Minibinder variants against an archaeal PIN domain protein

A tryptophan on a helix near the N terminus marks one side of the binding site on this target, a PIN domain-containing protein from Archaea. From there the site runs across hydrophobic helix faces to a set of strands.

Target sequence: MTPELLYKRQKWVEPYRFLEKVKSGNIRGYVLQFAVHGISAILARPDLVEAFLSEIATWRGLEIVKSNMEEEIEAARAAAKVGLDFDDGLHYYYAKKLGVPIVSFDKDFDKTDLKRLEPGEVVGG

Starting minibinder, 64 residues: QKRLSKKQIRELKRRVKKRYGKHPNILKQLEELIDSGEITEEEYENGSIILKIMPYLAFLAIFN

Predicted starting complex, target first:
């Protein structure tokens, strides 16, 4: 297997397989609502956002996590203690609250006490 | 089945940098995806591009 083919497997095939397992319900995935809003901003059009939200609403394993002001204040305090910005702090806070690892290519979480997995580690297991 | 035009690549990179410019690891990976040729013009126009972007964003998960 060439280095190029190995890279494509790691970066495109494995993340796709992870999402398919969440869609089917074989893995329960949680995504923060503010992160969904950030993804939707890349689409830039309300009609495409509507299509996207309608699609993921059918995913059996996906749960959208909503925050409230009290929890966001707590998340900001936690972020300051572990040296994360607020967006990463929200992910950190809810991962700790739910007792689950974070699935991300972002190594910034490795400085915290969270377990970080890449998609390939999740679908291999 | 057509790949993104150069104009579409520049615009998508602009949006991604605006949203993720403070997250250099995520930004680098998204720009590599945009340059890879894996995104079709149809996916860009209908918004299904986001299914290829979502895995590079943080998720919380429970193993079976």

All structures here are computed, and every effect on binding is a judgment drawn from how a structure prediction model rates the interface, with nothing measured.

In the starting model, binder helix 1 lies against target Ile42, and helix 2 covers the tryptophan, target Trp12. Helix 4 meets a hydrophobic surface that includes target Pro15, Leu19, Ile39, Phe52 and Trp59. The binder's tail then runs along the target's strands, pairing backbone to backbone. Each round makes one mutation in the reference, the best design so far.

Round 1 changes binder Arg15 to Val in helix 1. The arginine hydrogen bonds to the backbone of target Ile42 and rests against Ile42 and Ala44. Predicted binding is about the same, and the starting design remains the reference. Valine keeps only the Ile42 contact, while small shifts occur elsewhere, so the arginine's hydrogen bond seems dispensable.

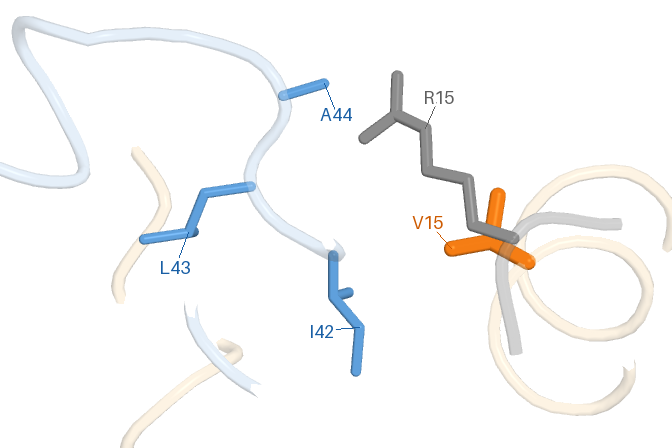
Binder Arg15 to Val, with the old side chain in gray, the new one in orange, and target Ile42, Leu43 and Ala44 in blue. Here and below, any dashes link polar atoms that lie close in one sampled model; a bond that most other predictions lack is treated as absent in the text.

In round 2, the mutation is binder Glu32 to Ile in helix 2, where the glutamate hydrogen bonds to target Tyr7. The calculation has no real preference, so Glu32 stays. Isoleucine leans on Tyr7 instead, and a nonpolar contact may simply stand in for the polar one. In the tail, binder Ile62 also shifts and loses its backbone bond to target Arg28.

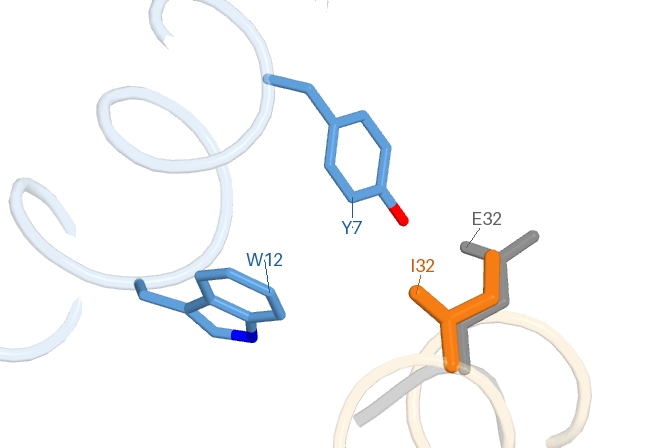
Binder Glu32 to Ile, shown with target Tyr7 and Trp12.

Round 3 takes binder Ile62 to Val in the tail. The isoleucine pairs with the backbone of target Arg28 and touches Arg28, Tyr30 and Val100. Predicted affinity holds steady, and the reference is unchanged. Valine retains the backbone bond and the Tyr30 contact, which suggests that a smaller branched side chain is enough here.

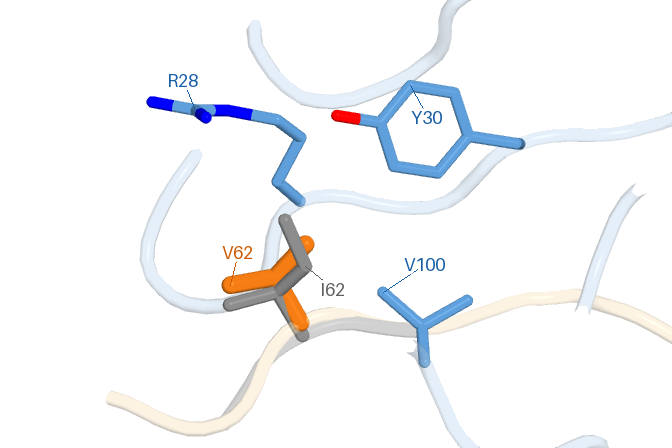
Binder Ile62 to Val beside target Arg28, Tyr30 and Val100.

Round 4 tests binder Pro55 to Asp in helix 4, where the proline ring sits against target Pro15 and Leu19. The variant is predicted to bind far worse and is dropped. The model cannot place it reliably, so its contacts are unknown. A likely cause is the cost of taking a carboxylate out of water and setting it against nonpolar side chains.

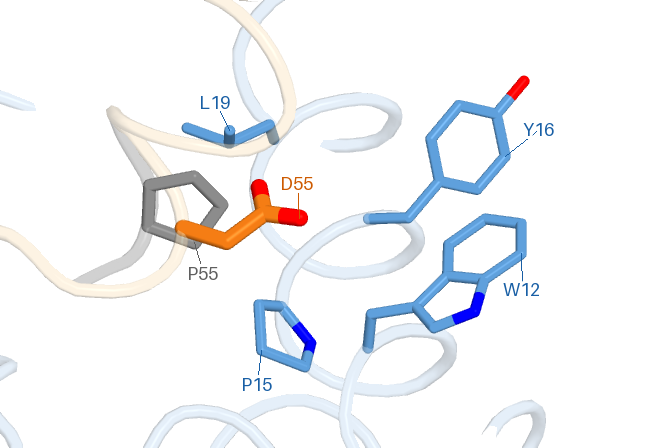
Binder Pro55 to Asp, with target Trp12, Pro15, Tyr16 and Leu19.

Binder Arg19 to Gln, in helix 1, is the mutation in round 5. The arginine lies over target Gly38 and forms a salt bridge with Asp87. This change is predicted to boost binding, and the variant becomes the reference. Glutamine gives up the salt bridge and touches target Ala41, while binder Tyr20 gains a hydrogen bond to the backbone of target Ile39. The shorter, neutral side chain may let helix 1 settle more comfortably against the target helix.

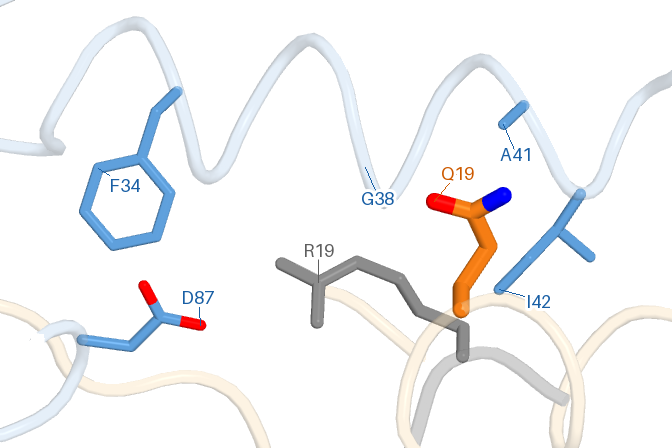
Binder Arg19 to Gln among target Phe34, Gly38, Ala41, Ile42 and Asp87.

Round 6 changes binder Leu60 to Asp in the tail. The leucine pairs with the backbone of target Tyr30 and nestles among Tyr30, Tyr94, Ala95 and Ile102. Predicted affinity falls sharply, so Leu60 is kept. No trustworthy arrangement of the complex emerges. Aspartate could in principle make the same backbone bond, so the trouble is probably its short, charged side chain at a hydrophobic pocket.

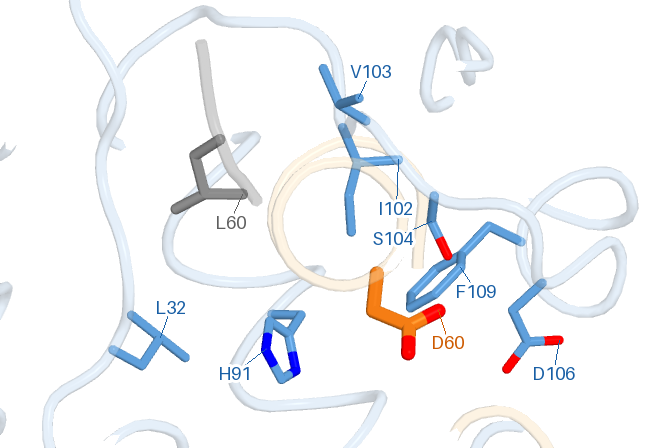
Binder Leu60 to Asp, laid onto the earlier design's pose, with target Leu32, His91, Ile102, Val103, Ser104, Asp106 and Phe109.

Round 7 reverses a charge with binder Glu38 to Lys, in a loop that touches target Trp12. The two designs come out about level in the prediction, and Glu38 stays. Lysine also lies against Trp12, and binder Gln29 and Glu32 pick up contacts with target Lys11. Either side chain can offer methylene groups to the indole ring, which may be why the sign of the charge matters little.

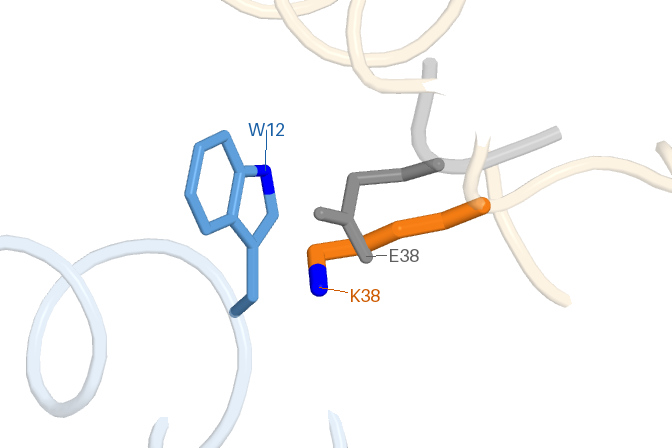
Binder Glu38 to Lys next to target Trp12.

Round 8 tries binder Glu32 to Lys, again replacing the helix 2 residue that hydrogen bonds to target Tyr7. Computed binding hardly moves, and the reference stands. Lysine finds no lasting partner on the target. Since glutamate, isoleucine and lysine fare alike, this position appears to contribute little.

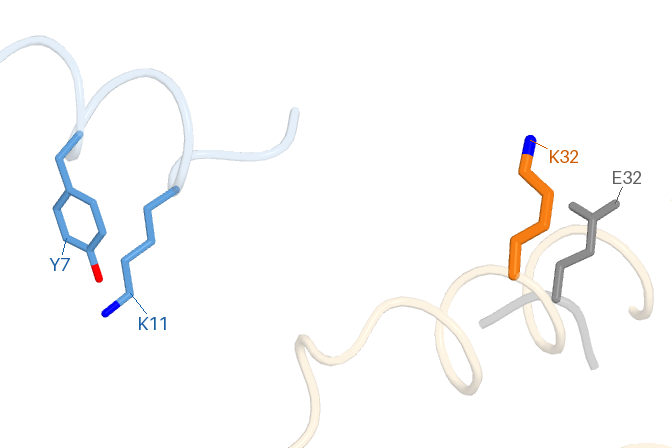
Binder Glu32 to Lys, shown with target Tyr7 and Lys11.

In round 9, binder His23 to Asn alters a loop residue that only grazes the acidic target residues Asp85, Asp87 and Asp88. The variant is predicted to bind about as well and is not carried forward. Asparagine makes a hydrogen bond to target Asp106. On so polar a surface, that bond may do little more than replace one with water.

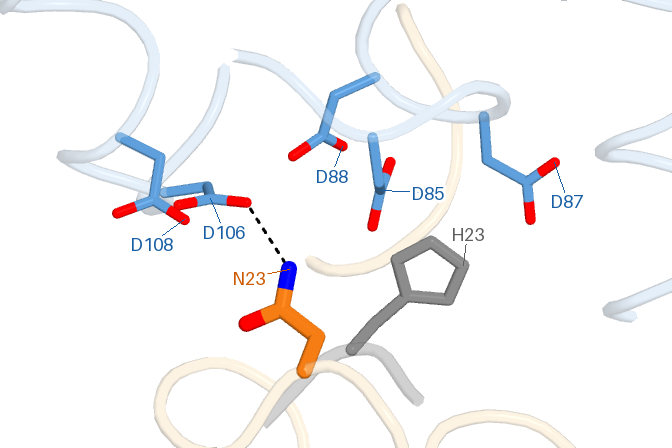
Binder His23 to Asn near target Asp85, Asp87, Asp88, Asp106 and Asp108.

Round 10 changes binder Phe63 to Gln near the tip of the tail, where the ring contacts target Leu117 and Val122. Predicted affinity is essentially unchanged, so Phe63 remains. Glutamine just brushes Val122, but binder Ala61 gains a contact with target Phe18, and binder Asn64 pairs with the backbone of target Asn26. The tip seems able to rearrange and make up for the missing ring.

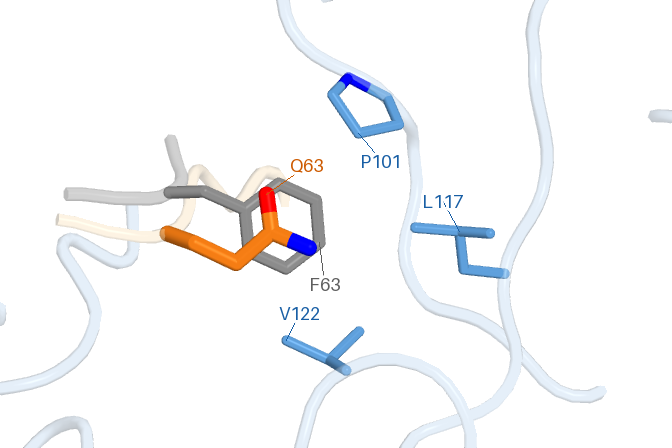
Binder Phe63 to Gln, with target Pro101, Leu117 and Val122.

Round 11 takes binder Ile53 to Glu in helix 4, where the isoleucine rests on target Ile42. The calculation strongly disfavors the mutation, and it is discarded. The variant has no dependable placement from which to read contacts. Plausibly, a charge is poorly tolerated where binder helices 1 and 4 gather around a nonpolar target side chain.

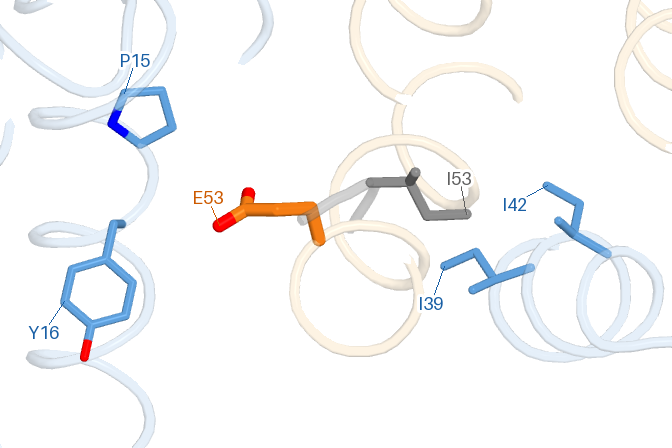
Binder Ile53 to Glu, laid onto the earlier design's pose, with target Pro15, Tyr16, Ile39 and Ile42.

Round 12 tests binder Ile49 to Tyr, a turn earlier in helix 4. The isoleucine scarcely reaches target Leu43. This variant is predicted to bind far better and becomes the reference, now carrying Gln19 and Tyr49. Tyrosine lies against target Leu43 and hydrogen bonds to the backbone of Ile42. Its length probably explains the gain, with the ring spanning a gap and delivering the hydroxyl to a carbonyl near the end of the target helix. Elsewhere, binder Tyr56 gains a contact with target Pro15, while binder Tyr20 and Glu32 lose their hydrogen bonds to the target.

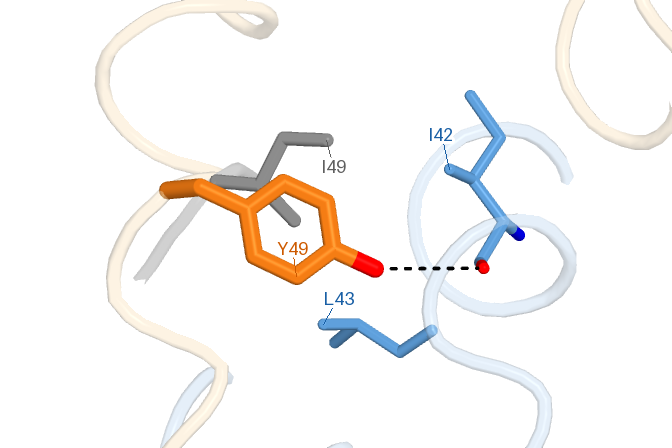
Binder Ile49 to Tyr beside target Ile42 and Leu43.

Binder Leu60 to Phe follows in round 13, at the tail position that sits among target Tyr30, Tyr94, Ala95 and Ile102. The prediction is close to a tie, and Leu60 stays. Phenylalanine preserves the backbone bond to Tyr30 and most of the packing, trading target Ile102 for Leu32 and His91. Taken with the aspartate result, this suggests that the pocket needs a hydrophobic occupant but allows some latitude in shape.

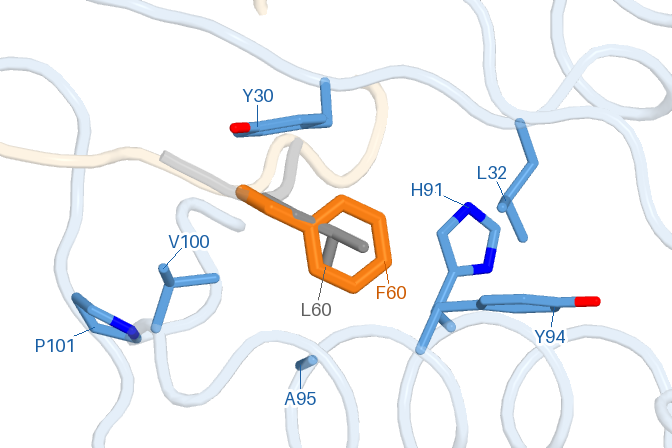
Binder Leu60 to Phe among target Tyr30, Leu32, His91, Tyr94, Ala95, Val100 and Pro101.

Round 14 changes binder Ser36 to Lys in helix 2, where the serine touches target Trp12. There is no clear change in predicted binding, and the reference is retained. Lysine keeps the Trp12 contact, probably with its charged end in solvent. Among several shifts elsewhere, the backbone of binder Lys52 gains a hydrogen bond to target Tyr16, and binder Ile53 loses touch with target Ile42.

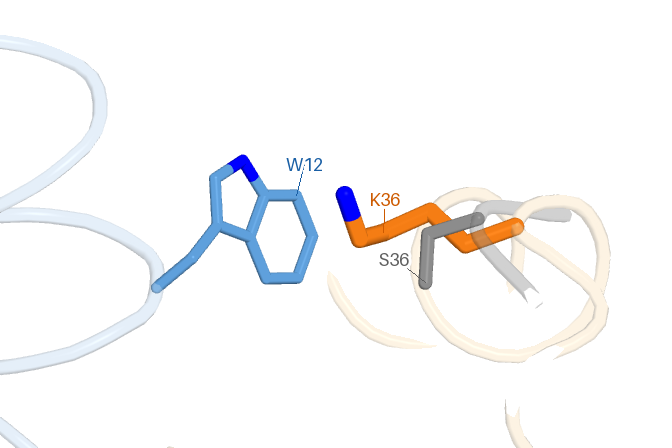
Binder Ser36 to Lys next to target Trp12.

In round 15, binder Ile53 to Thr puts a smaller, uncharged polar residue at the helix 4 position that rests on target Ile42 in the reference. The variant comes out far behind in the prediction and is set aside. The binder docks differently, and threonine makes no consistent contact with the target. Both glutamate and threonine fare badly, so charge alone is an unlikely explanation. Since the Ile42 contact lapses harmlessly in round 14, the isoleucine's hydrophobic bulk may also matter for holding the binder in shape.

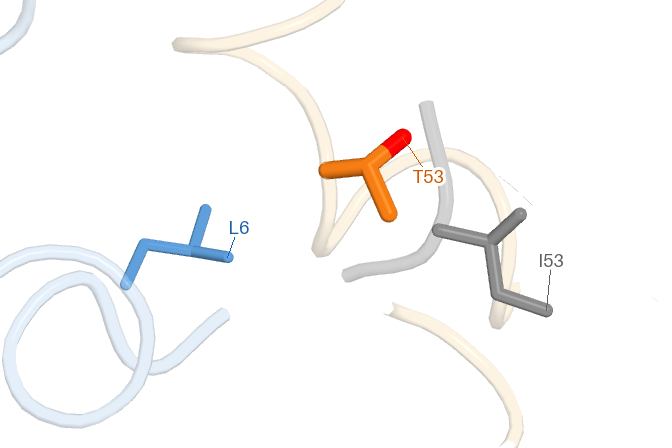
Binder Ile53 to Thr, with the old binder laid onto the new pose and target Leu6 drawn.

Round 16 takes binder Tyr49 to Thr in helix 4. The tyrosine hydrogen bonds to the backbone of target Ile42 and lies against Leu43. The mutation is predicted to diminish binding greatly, so Tyr49 is kept. Threonine has no stable contact with the target despite its own hydroxyl. Like the original isoleucine it is short and branched, which points to reach as the likely requirement.

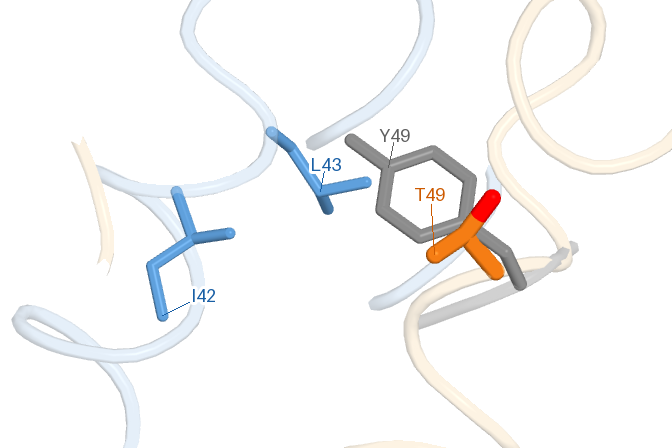
Binder Tyr49 to Thr beside target Ile42 and Leu43.

Round 17 tests binder Leu51 to Glu in helix 4, where the leucine contacts target Phe52 and Trp59. The calculation rates the two designs about equally, and Leu51 remains. Glutamate still touches Trp59 and forms a salt bridge with target Lys23, but it also sits near the like charge of target Glu55. These effects may cancel at what appears to be the rim of the hydrophobic surface.

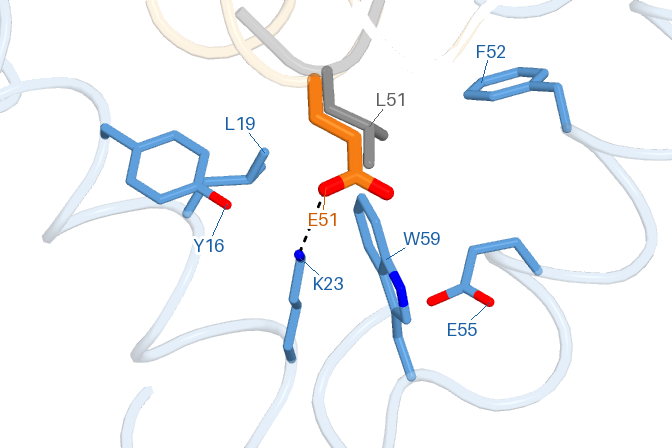
Binder Leu51 to Glu, with target Tyr16, Leu19, Lys23, Phe52, Glu55 and Trp59.

Round 18 changes binder Ala61 to Leu in the tail. The alanine engages the target only through backbone pairing with Pro101. Predicted affinity rises, and Leu61 joins Gln19 and Tyr49 in the reference. Leucine keeps the pairing and adds side chain packing against target Val103, probably filling space that a methyl group leaves open. Farther away, helix 1 gains contacts with target Gly38, Ile39 and Ile42, while binder Tyr56 loses those with target Trp12 and Pro15.

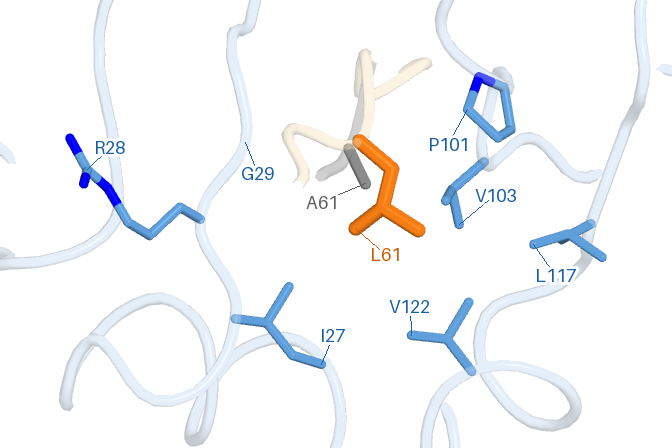
Binder Ala61 to Leu among target Ile27, Arg28, Gly29, Pro101, Val103, Leu117 and Val122.

In round 19, binder Leu61 to Trp replaces the leucine that pairs with target Pro101 and touches Val103. The variant is predicted to bind worse, so Leu61 stays. Tryptophan keeps the backbone bond and contacts target Arg28, Pro101, Val103 and Val122, while binder Gln19, Tyr20 and Ile26 lose contacts with target Gly38, Ile39 and Phe105, respectively. The local contacts do not explain the drop, though the bulky indole may disturb how the rest of the binder sits.

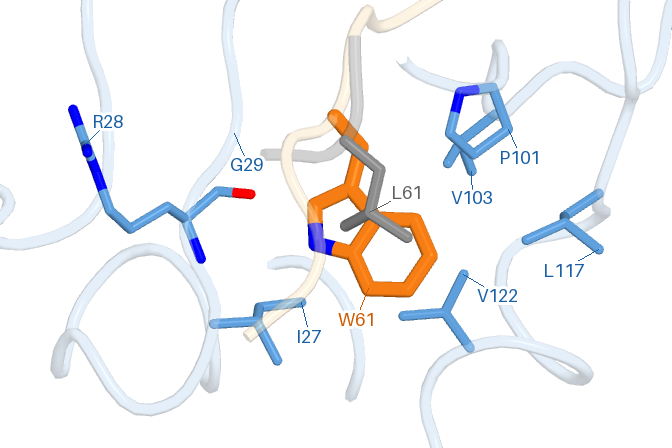
Binder Leu61 to Trp among target Ile27, Arg28, Gly29, Pro101, Val103, Leu117 and Val122.

The best design of the series is the round 18 variant, which combines Arg19 to Gln, Ile49 to Tyr and Ala61 to Leu. It is predicted to bind far better than the start, and its interface is modelled with confidence.

Final sequence: QKRLSKKQIRELKRRVKKQYGKHPNILKQLEELIDSGEITEEEYENGSYILKIMPYLAFLLIFN

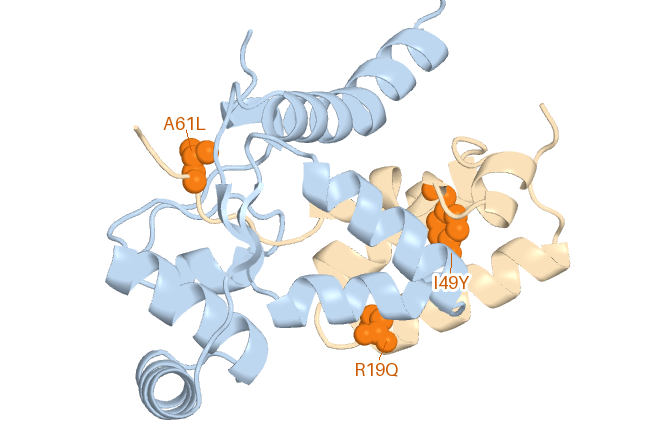
The whole final complex, with the target in pale blue, the binder in pale orange and the side chains that differ from the start as orange spheres.

Against this target, the predictions favor a binder anchored by hydrophobic helix 4 and a tail that pairs with the target's backbone. In helix 4, they favor tyrosine at binder position 49, long enough to reach target Leu43 and the Ile42 backbone, along with isoleucine at 53 and proline at 55, the latter against target Pro15 and Leu19. Binder Ile50, Met54, Leu57 and Phe59 complete the modelled hydrophobic interface, although no round tests them. In the tail, binder position 60 suits leucine or phenylalanine for the pocket by target Tyr30 and Tyr94, and binder position 61 suits a medium hydrophobic residue, with leucine ahead of both alanine and tryptophan. In helix 1, glutamine is preferred to arginine at position 19, even at the cost of a salt bridge.

The predictions disfavor acidic side chains at binder positions 53, 55 and 60, threonine at 53, short side chains at 49 and an oversized ring at 61. They are largely indifferent to the substitutions tried at binder positions 15, 23, 32, 36, 38, 51, 62 and 63, including those around target Trp12, so these look like the places with the most freedom to vary.